The target is a protein known as kinase inhibitor.

Target sequence: MTLTLASTAFAHAGRIPKKYTCDGENVSPPLTISGVPKGTVSLALTMEDPDIPQFAKEKFGIDVFDHWTLFTIPPSTTEIAEDASSVGKEGVTTSGKTGYTGPCPPPDHEPKEHRYFFRLYALDAELSLVDGVTKDRVLAAIKGHVLATTELMGTYTRAV

Starting minibinder: NEERLRAKLEKEIEGLIAGPKISEEEVEKYKKMLKIAAKGSLEDLKKVRKIVKALGDEVAKFQ

Structure prediction before any mutation:
Amino acid sequence: MTLTLASTAFAHAGRIPKKYTCDGENVSPPLTISGVPKGTVSLALTMEDPDIPQFAKEKFGIDVFDHWTLFTIPPSTTEIAEDASSVGKEGVTTSGKTGYTGPCPPPDHEPKEHRYFFRLYALDAELSLVDGVTKDRVLAAIKGHVLATTELMGTYTRAV
Amino acid sequence: NEERLRAKLEKEIEGLIAGPKISEEEVEKYKKMLKIAAKGSLEDLKKVRKIVKALGDEVAKFQ
């Protein structure tokens, strides 16, 4: 009924295990999806960190760091396994890599703990975008097509 | 090849120029890089690629 995004690896507002960060294997966490509305044609997923240091936001002209953008995900998808591949098309991260890049907050800058927001969008349209597009291009393309959204948040702090 | 590298660099630099919080000073810098990528030699493209990669590496320190 209600669109839900969850992980078997961490609870909402819980800590993201080291495995899924730069301090471990740096692979995507497992995700579960339920409650996809009727009429959904595709899903899109974003992961972003708004807690990068303010000076970095100003220096690089960004509001958030984009860690993961997936789109053209089949609407029947109920699980995205860890270390995801071939789930959908992949966008580019803020650092210019495609696919997933895990939490890696700087231990010597405030804030030390960053929040990582996974957002899932159920869409009534198929996107005509290719791999390597930015999150903002995906978000612009889904405007007017979003049937439901949901959010999963996890945190991470690196040991110094 | 050179054609693929040029297209990739142009796309990346256009993305930087379109950044929502980017200053006018930075926009002008990236416009110059875009001109070099569009019409430059392979050597110029390699220099631009190094600069773009360095920007990505720098911002990645804060993720």

Every structure and binding effect described here comes from a model's predictions, and none is an experimental finding.

The first mutant carries two swaps in a binder loop, P20Y and K21L. P20 only grazes the target's G61, while K21 rests against target G61, I62 and D63 and forms a salt bridge with D63. Do these swaps compromise recognition of the target?

Prediction: Yes, recognition is compromised, and the model cannot place the binder with confidence. Leucine cannot keep the salt bridge, and tyrosine removes proline's restraint on the loop; either could matter. The starting design remains the parent, the best design so far, on which each mutant is built.

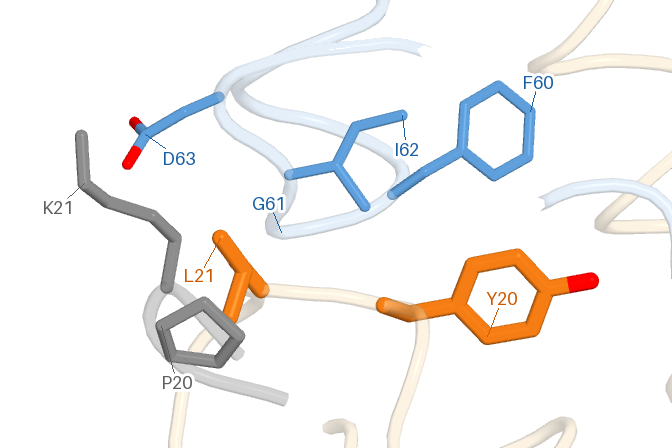
P20Y and K21L laid onto the parent's pose near target F60, G61, I62 and D63, with old side chains gray, new ones orange and target residues blue. These views use one predicted model apiece and draw its polar contacts as dashes; some don't hold up in repeat predictions, and the text doesn't count them.

Now take F62Y with Q63R, at the binder's C-terminus. F62, in helix 3, nestles among target I52, P53, F55, A56, F60 and H109. Q63 lies against target F65, H67 and C104, and its backbone hydrogen-bonds to H67, Y116 and C104. Is binding worse or better with this pair?

Prediction: Better, and this mutant becomes the parent. Y62 keeps a ring in the largely hydrophobic pocket, trading target I52 for P106. R63 preserves the backbone bonds, reaches target T101 and hydrogen-bonds to the backbone of G102. Either swap could account for the gain.

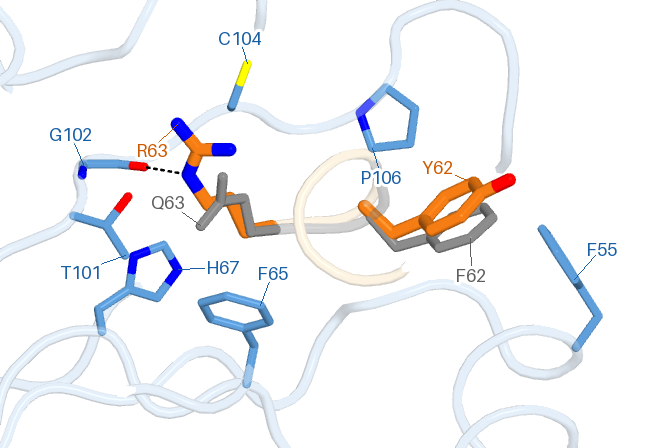
F62Y and Q63R among target F55, F65, H67, T101, G102, C104 and P106.

K21L is next paired with E58R. In this parent, the binder's K21 touches target K57 and I62 and salt-bridges to D63, while E58, in helix 3, leans on target F60. Can you tell me whether these swaps improve or worsen binding?

Prediction: They worsen it. L21 loses the salt bridge and sits against target T94 instead. R58 still meets F60 but brings a positive charge close to the target's K59. Lost attraction and new repulsion are both plausible causes.

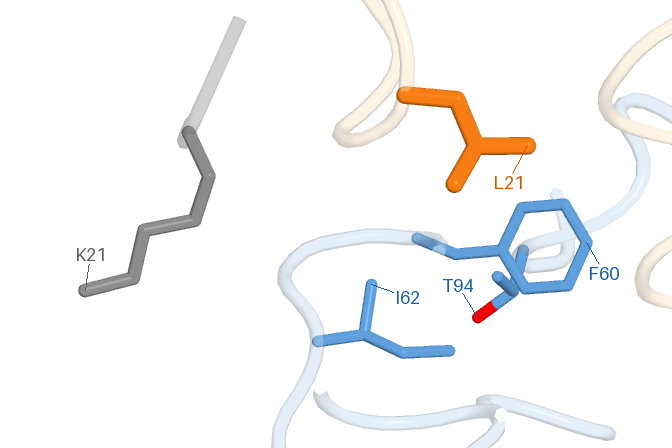
K21L, with the old binder laid onto the new pose, near target F60, I62 and T94.

Consider G56E with Y62A, both in helix 3. G56 just brushes target S95, and Y62 contacts target P53, F55, A56, F60, P106 and H109. Which better describes this mutant: a stronger binder than the parent, or a weaker one?

Prediction: A much weaker one, with no reliable pose. Alanine would leave the pocket largely empty, and glutamate adds bulk and charge where there was no side chain. Their effects cannot be separated here.

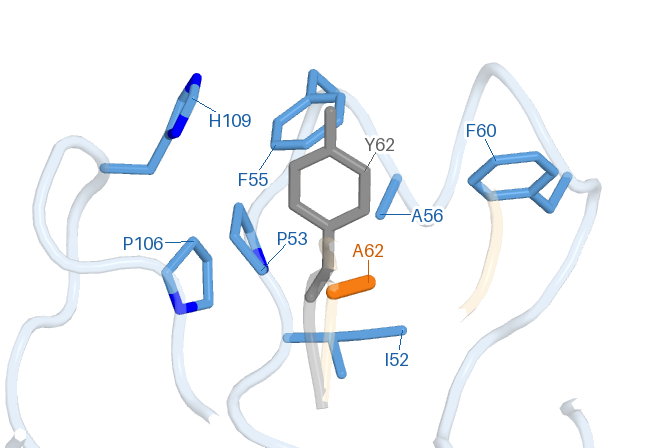
Y62A beside target I52, P53, F55, A56, F60, P106 and H109.

Two tryptophans enter helix 3 with E58W and Y62W. The binder's E58 lies against target F60, which also lines the pocket around Y62. Does this pair compromise recognition?

Prediction: Yes, severely, and no trustworthy complex emerges. Tryptophan may be too large for the pocket, or the two bulky rings may crowd F60 together.

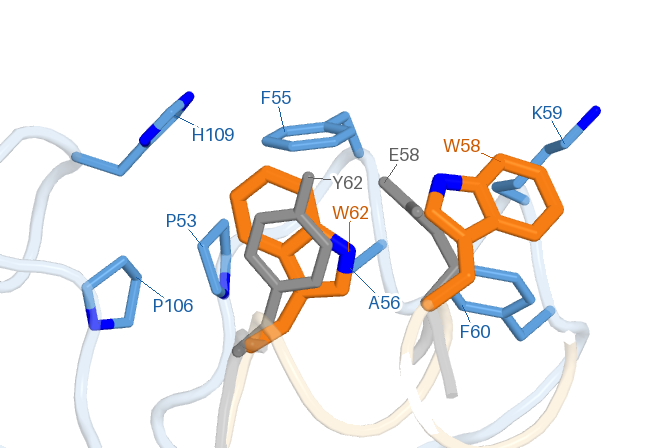
E58W and Y62W near target P53, F55, A56, K59, F60, P106 and H109.

G56A adds a single methyl group to helix 3, where the glycine skims target S95. Is binding worse or better with it?

Prediction: Worse. The new alanine presses against S95, and the binder's V59 loses its own contact with that serine. Alanine usually suits a helix better than glycine, but here the helix probably passes too close to the target to leave room for it.

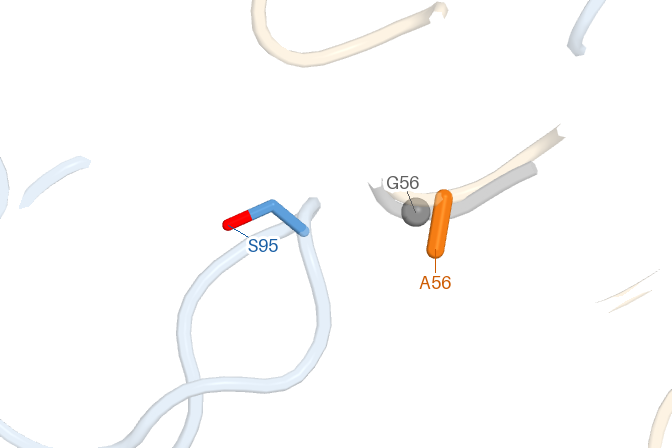
G56A next to target S95.

K29Q changes helix 2, at a lysine that has no lasting contact with the target. Does this swap improve or worsen binding?

Prediction: It worsens it greatly. Q29 makes no steady contact either. Elsewhere, the binder's P20 leaves target D63, K21 shifts from target K57 to G61, and K11 hydrogen-bonds to the backbone of target D131. These small rearrangements do not explain so large a loss.

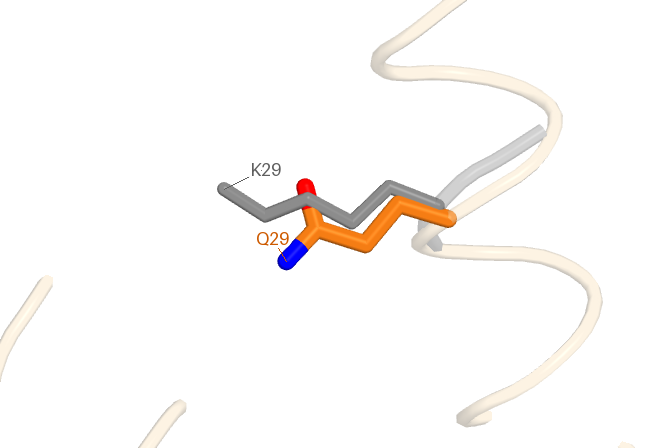
K29Q, with the old binder laid onto the new pose and no target residue close enough to draw.

The next mutant combines L5E with R63Q. L5, in helix 1, has no steady target contact. R63 touches target F65, H67, T101 and C104 and hydrogen-bonds to the backbone of G102. Is this a stronger binder than the parent, or a weaker one?

Prediction: A stronger one, and it becomes the parent. Q63 gives up T101 and G102 but keeps its own backbone bonds, so arginine's extra reach appears dispensable. E5 stays off the interface, where a charge may suit solvent better than leucine does. Meanwhile, the binder's K21 gains a salt bridge to target D136, and P20 settles against target S95. Neither swap can claim the credit alone.

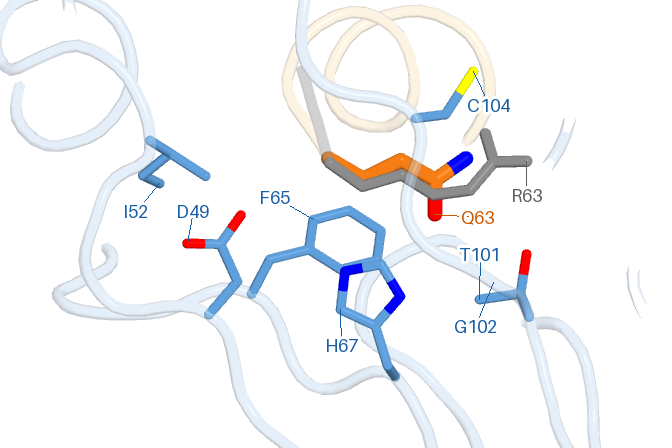
R63Q among target D49, I52, F65, H67, T101, G102 and C104.

A54P puts a proline into helix 3, replacing an alanine that makes no regular contact with the target. Does it compromise recognition?

Prediction: No, recognition improves, and this mutant is the new parent. P54 also stays clear of the target, while the binder's L16 loses target G96 and Y62 loses H109. The contacts do not account for the gain; perhaps proline fixes the backbone in a shape that presents the following residues well.

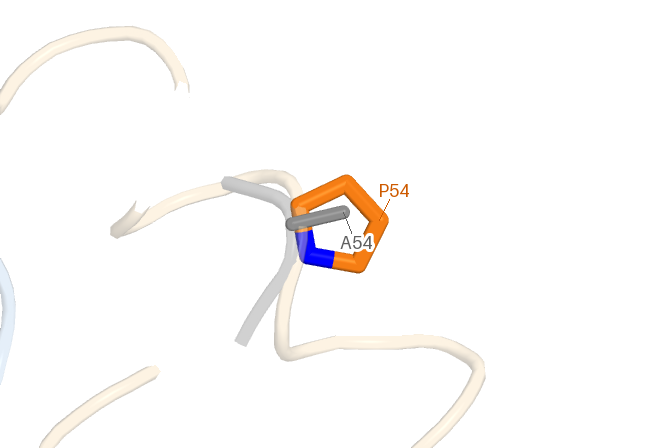
A54P, with no target residue near enough to be shown.

On this parent, G56A is combined with K61R. Both helix 3 residues touch the target only lightly, G56 at S95 and K61 at C104 and P106. Is binding worse or better with the two together?

Prediction: Much worse. Both new side chains remain marginal contacts, but the binder's P20 and V59 lose target S95. A new salt bridge from binder E58 to target K59 evidently does not compensate. The earlier G56A result makes alanine the likelier cause.

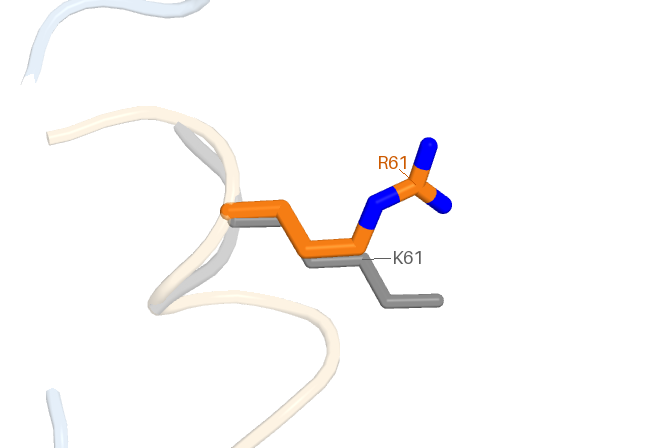
K61R, with no target residue within drawing range.

Now try E58I with K61Y in helix 3. E58 rests on target F60, and K61 sits at the fringe of target C104 and P106. Can you tell whether these swaps improve or worsen binding?

Prediction: They worsen it sharply, leaving the binder's placement uncertain. Both replace a flexible, charged side chain with a more hydrophobic one. These positions may favor polar residues that can turn toward water, though either swap could dominate.

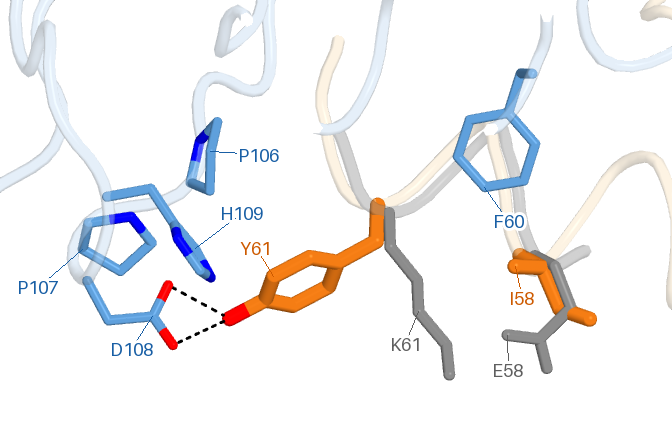
E58I and K61Y near target F60, P106, P107, D108 and H109.

G56A is now made alone in the parent containing P54, where the glycine still grazes target S95. Which describes this mutant, a stronger binder or a weaker one?

Prediction: A far weaker one. A56 hardly engages S95, yet the binder's P20 loses that serine and V59 loses both S95 and target F65. The salt bridge from E58 to target K59 appears again. The methyl group seems to nudge the helix out of its seat.

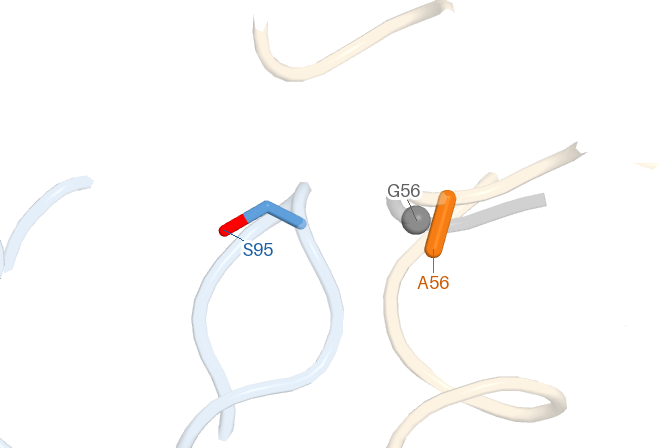
G56A alongside target S95.

What about G56A with Q63S? G56 lies by target S95. The binder's terminal Q63 contacts target F65, H67 and C104, and in this parent it also hydrogen-bonds to T101. Do these swaps compromise recognition?

Prediction: Yes, badly. S63 keeps the backbone bonds and the F65 contact, but loses the packing against H67 and C104 and the bond to T101. A56 bears on S95, which the binder's P20 no longer reaches. Because G56A alone is already predicted to be very costly, serine's share is unclear.

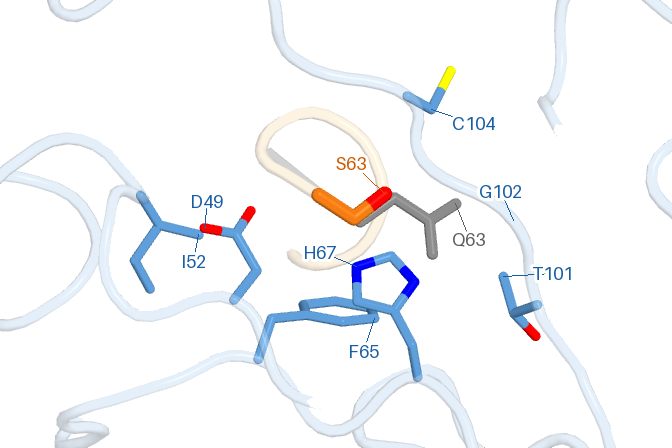
Q63S among target D49, I52, F65, H67, T101, G102 and C104.

Take K61R by itself, at the helix 3 lysine that brushes target C104 and P106. Is binding worse or better?

Prediction: Neither; it is about the same, and the parent stays. R61 is just as peripheral, and the binder's Y62 regains target H109. One long, positive side chain seems to stand in for another, which points to G56A as the source of the loss when the two are combined.

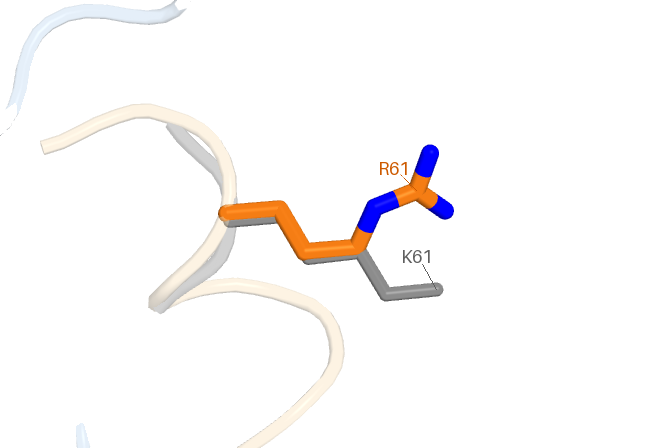
K61R, with no target residue close enough to appear.

Y62T replaces the helix 3 ring that sits among target P53, F55, A56, F60 and P106. Does it improve or worsen binding?

Prediction: It worsens it. T62 retains A56 and F60 and picks up target I52, but loses P53, F55 and P106. A short, branched side chain probably cannot span the pocket as a ring does.

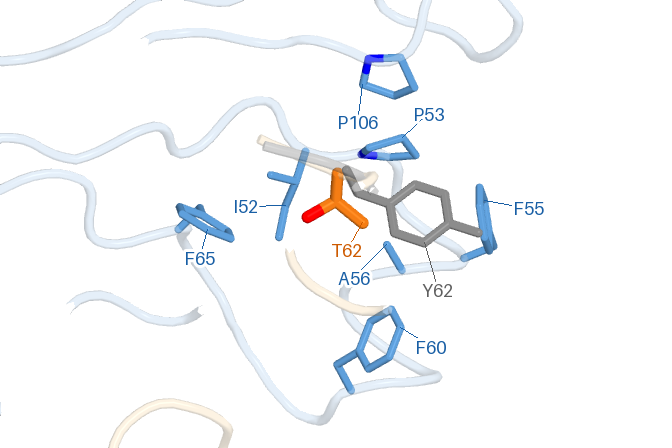
Y62T within reach of target I52, P53, F55, A56, F60, F65 and P106.

Y62E puts an acid in place of that same binder tyrosine, between target F55, F60 and their neighbors. Is this mutant a stronger binder than the parent, or a weaker one?

Prediction: A much weaker one. E62 touches target I52, P53, F55 and A56 and hydrogen-bonds to H109, but loses F60 and P106. One hydrogen bond is unlikely to repay the cost of moving a charge from water into hydrophobic surroundings.

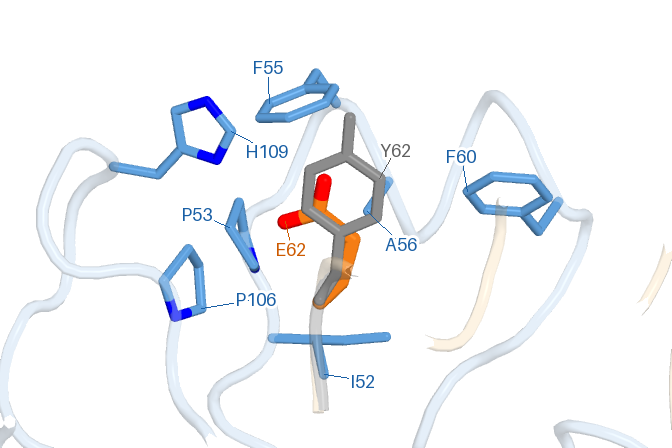
Y62E amid target I52, P53, F55, A56, F60, P106 and H109.

A18L enlarges a helix 1 residue that makes only glancing contact with target V92 and T134. Does it compromise recognition?

Prediction: No, recognition is essentially unaffected, and the parent is kept. L18 merely skims target G132 and T134, and the binder's P20 loses target S95. This edge of the interface seems to have room for leucine but no pocket to reward it.

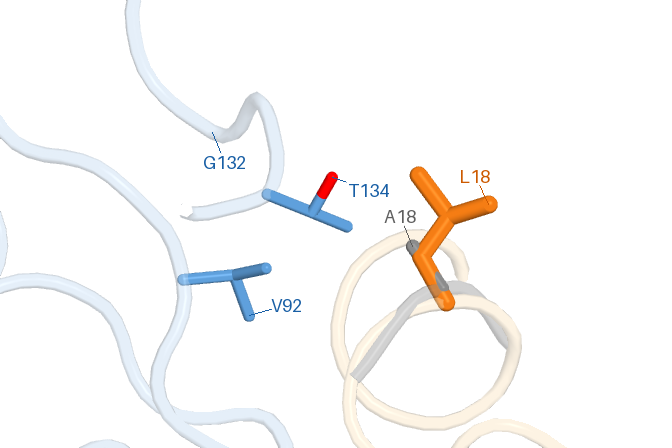
A18L near target V92, G132 and T134.

Consider G19D with K61H. G19, in helix 1, passes lightly over target V92, T93, T94 and G96, while K61, in helix 3, borders target C104 and P106. Is binding worse or better with these swaps?

Prediction: Far worse, with no dependable pose. Aspartate may crowd the target loop or disturb the end of helix 1, and histidine lacks lysine's reach and most of its charge. Neither is tested alone.

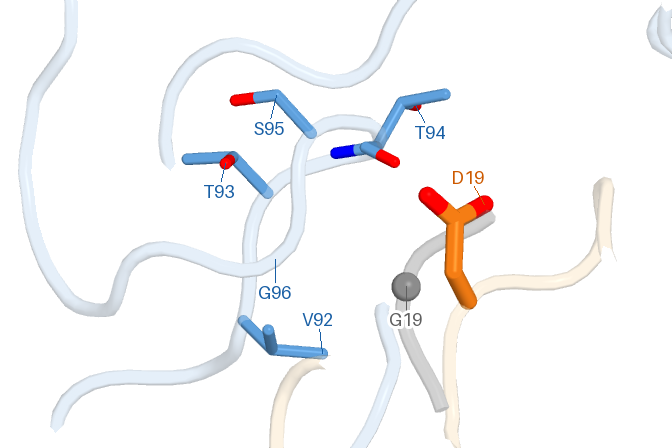
G19D laid onto the parent's pose beside target V92, T93, T94, S95 and G96.

P20K and Q63L change two binder loop positions. P20 rests on target S95, and Q63 lies against target F65, H67 and C104 while hydrogen-bonding to T101. Can you tell me whether they improve or worsen binding?

Prediction: They worsen it greatly, and the model settles on no convincing arrangement. Leucine's side chain cannot hydrogen-bond to T101, and lysine would loosen a loop that proline restrains. Either or both may be responsible.

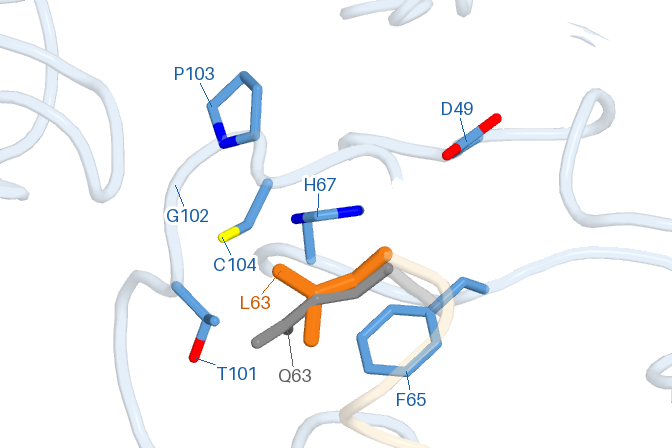
Q63L among target D49, F65, H67, T101, G102, P103 and C104.

The best design overall is the parent carrying L5E, A54P and F62Y, with position 63 back at glutamine. It has a confidently modelled interface and is predicted to bind far better than the starting design.

Final sequence: NEERERAKLEKEIEGLIAGPKISEEEVEKYKKMLKIAAKGSLEDLKKVRKIVKPLGDEVAKYQ

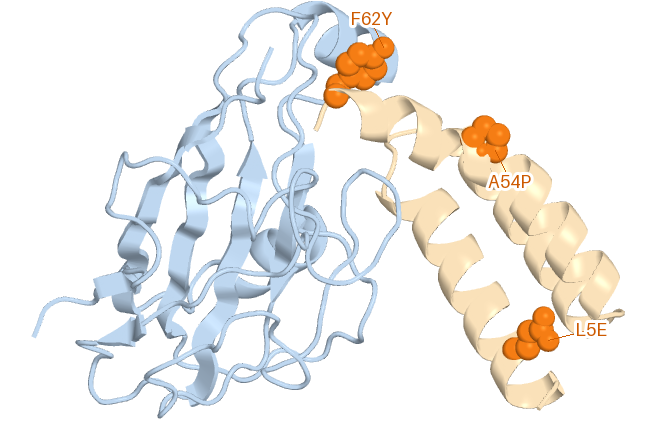
The final complex, with the target pale blue, the binder pale orange and side chains that differ from the start as orange spheres.

So what does this target want? The predictions favor an interface carried mainly by the binder's C-terminal end. Position 62 wants a single aromatic ring, here tyrosine, among target P53, F55, A56, F60 and P106. Threonine and glutamate do worse there, and alanine and tryptophan appear only in pairs that fare poorly. Position 63 anchors through its backbone to target H67, Y116 and C104, and suits a long polar side chain such as glutamine or arginine. V59, never swapped, supplies compact hydrophobic packing against target F60, F65, T94 and S95.

Around that core, the predictions favor glycine at 56, where even alanine is costly, and proline at 54. They also support keeping the binder's K29, for reasons the contacts leave open. Evidence from paired swaps favors E5 away from the interface, E58 against target F60, and G19, P20 and K21 at the second patch, where the lysine pairs with a target aspartate. Position 61 accepts lysine or arginine, and position 18 alanine or leucine. Above all, the predictions argue against adding bulk beside target S95 and against putting a small or acidic side chain in the aromatic pocket.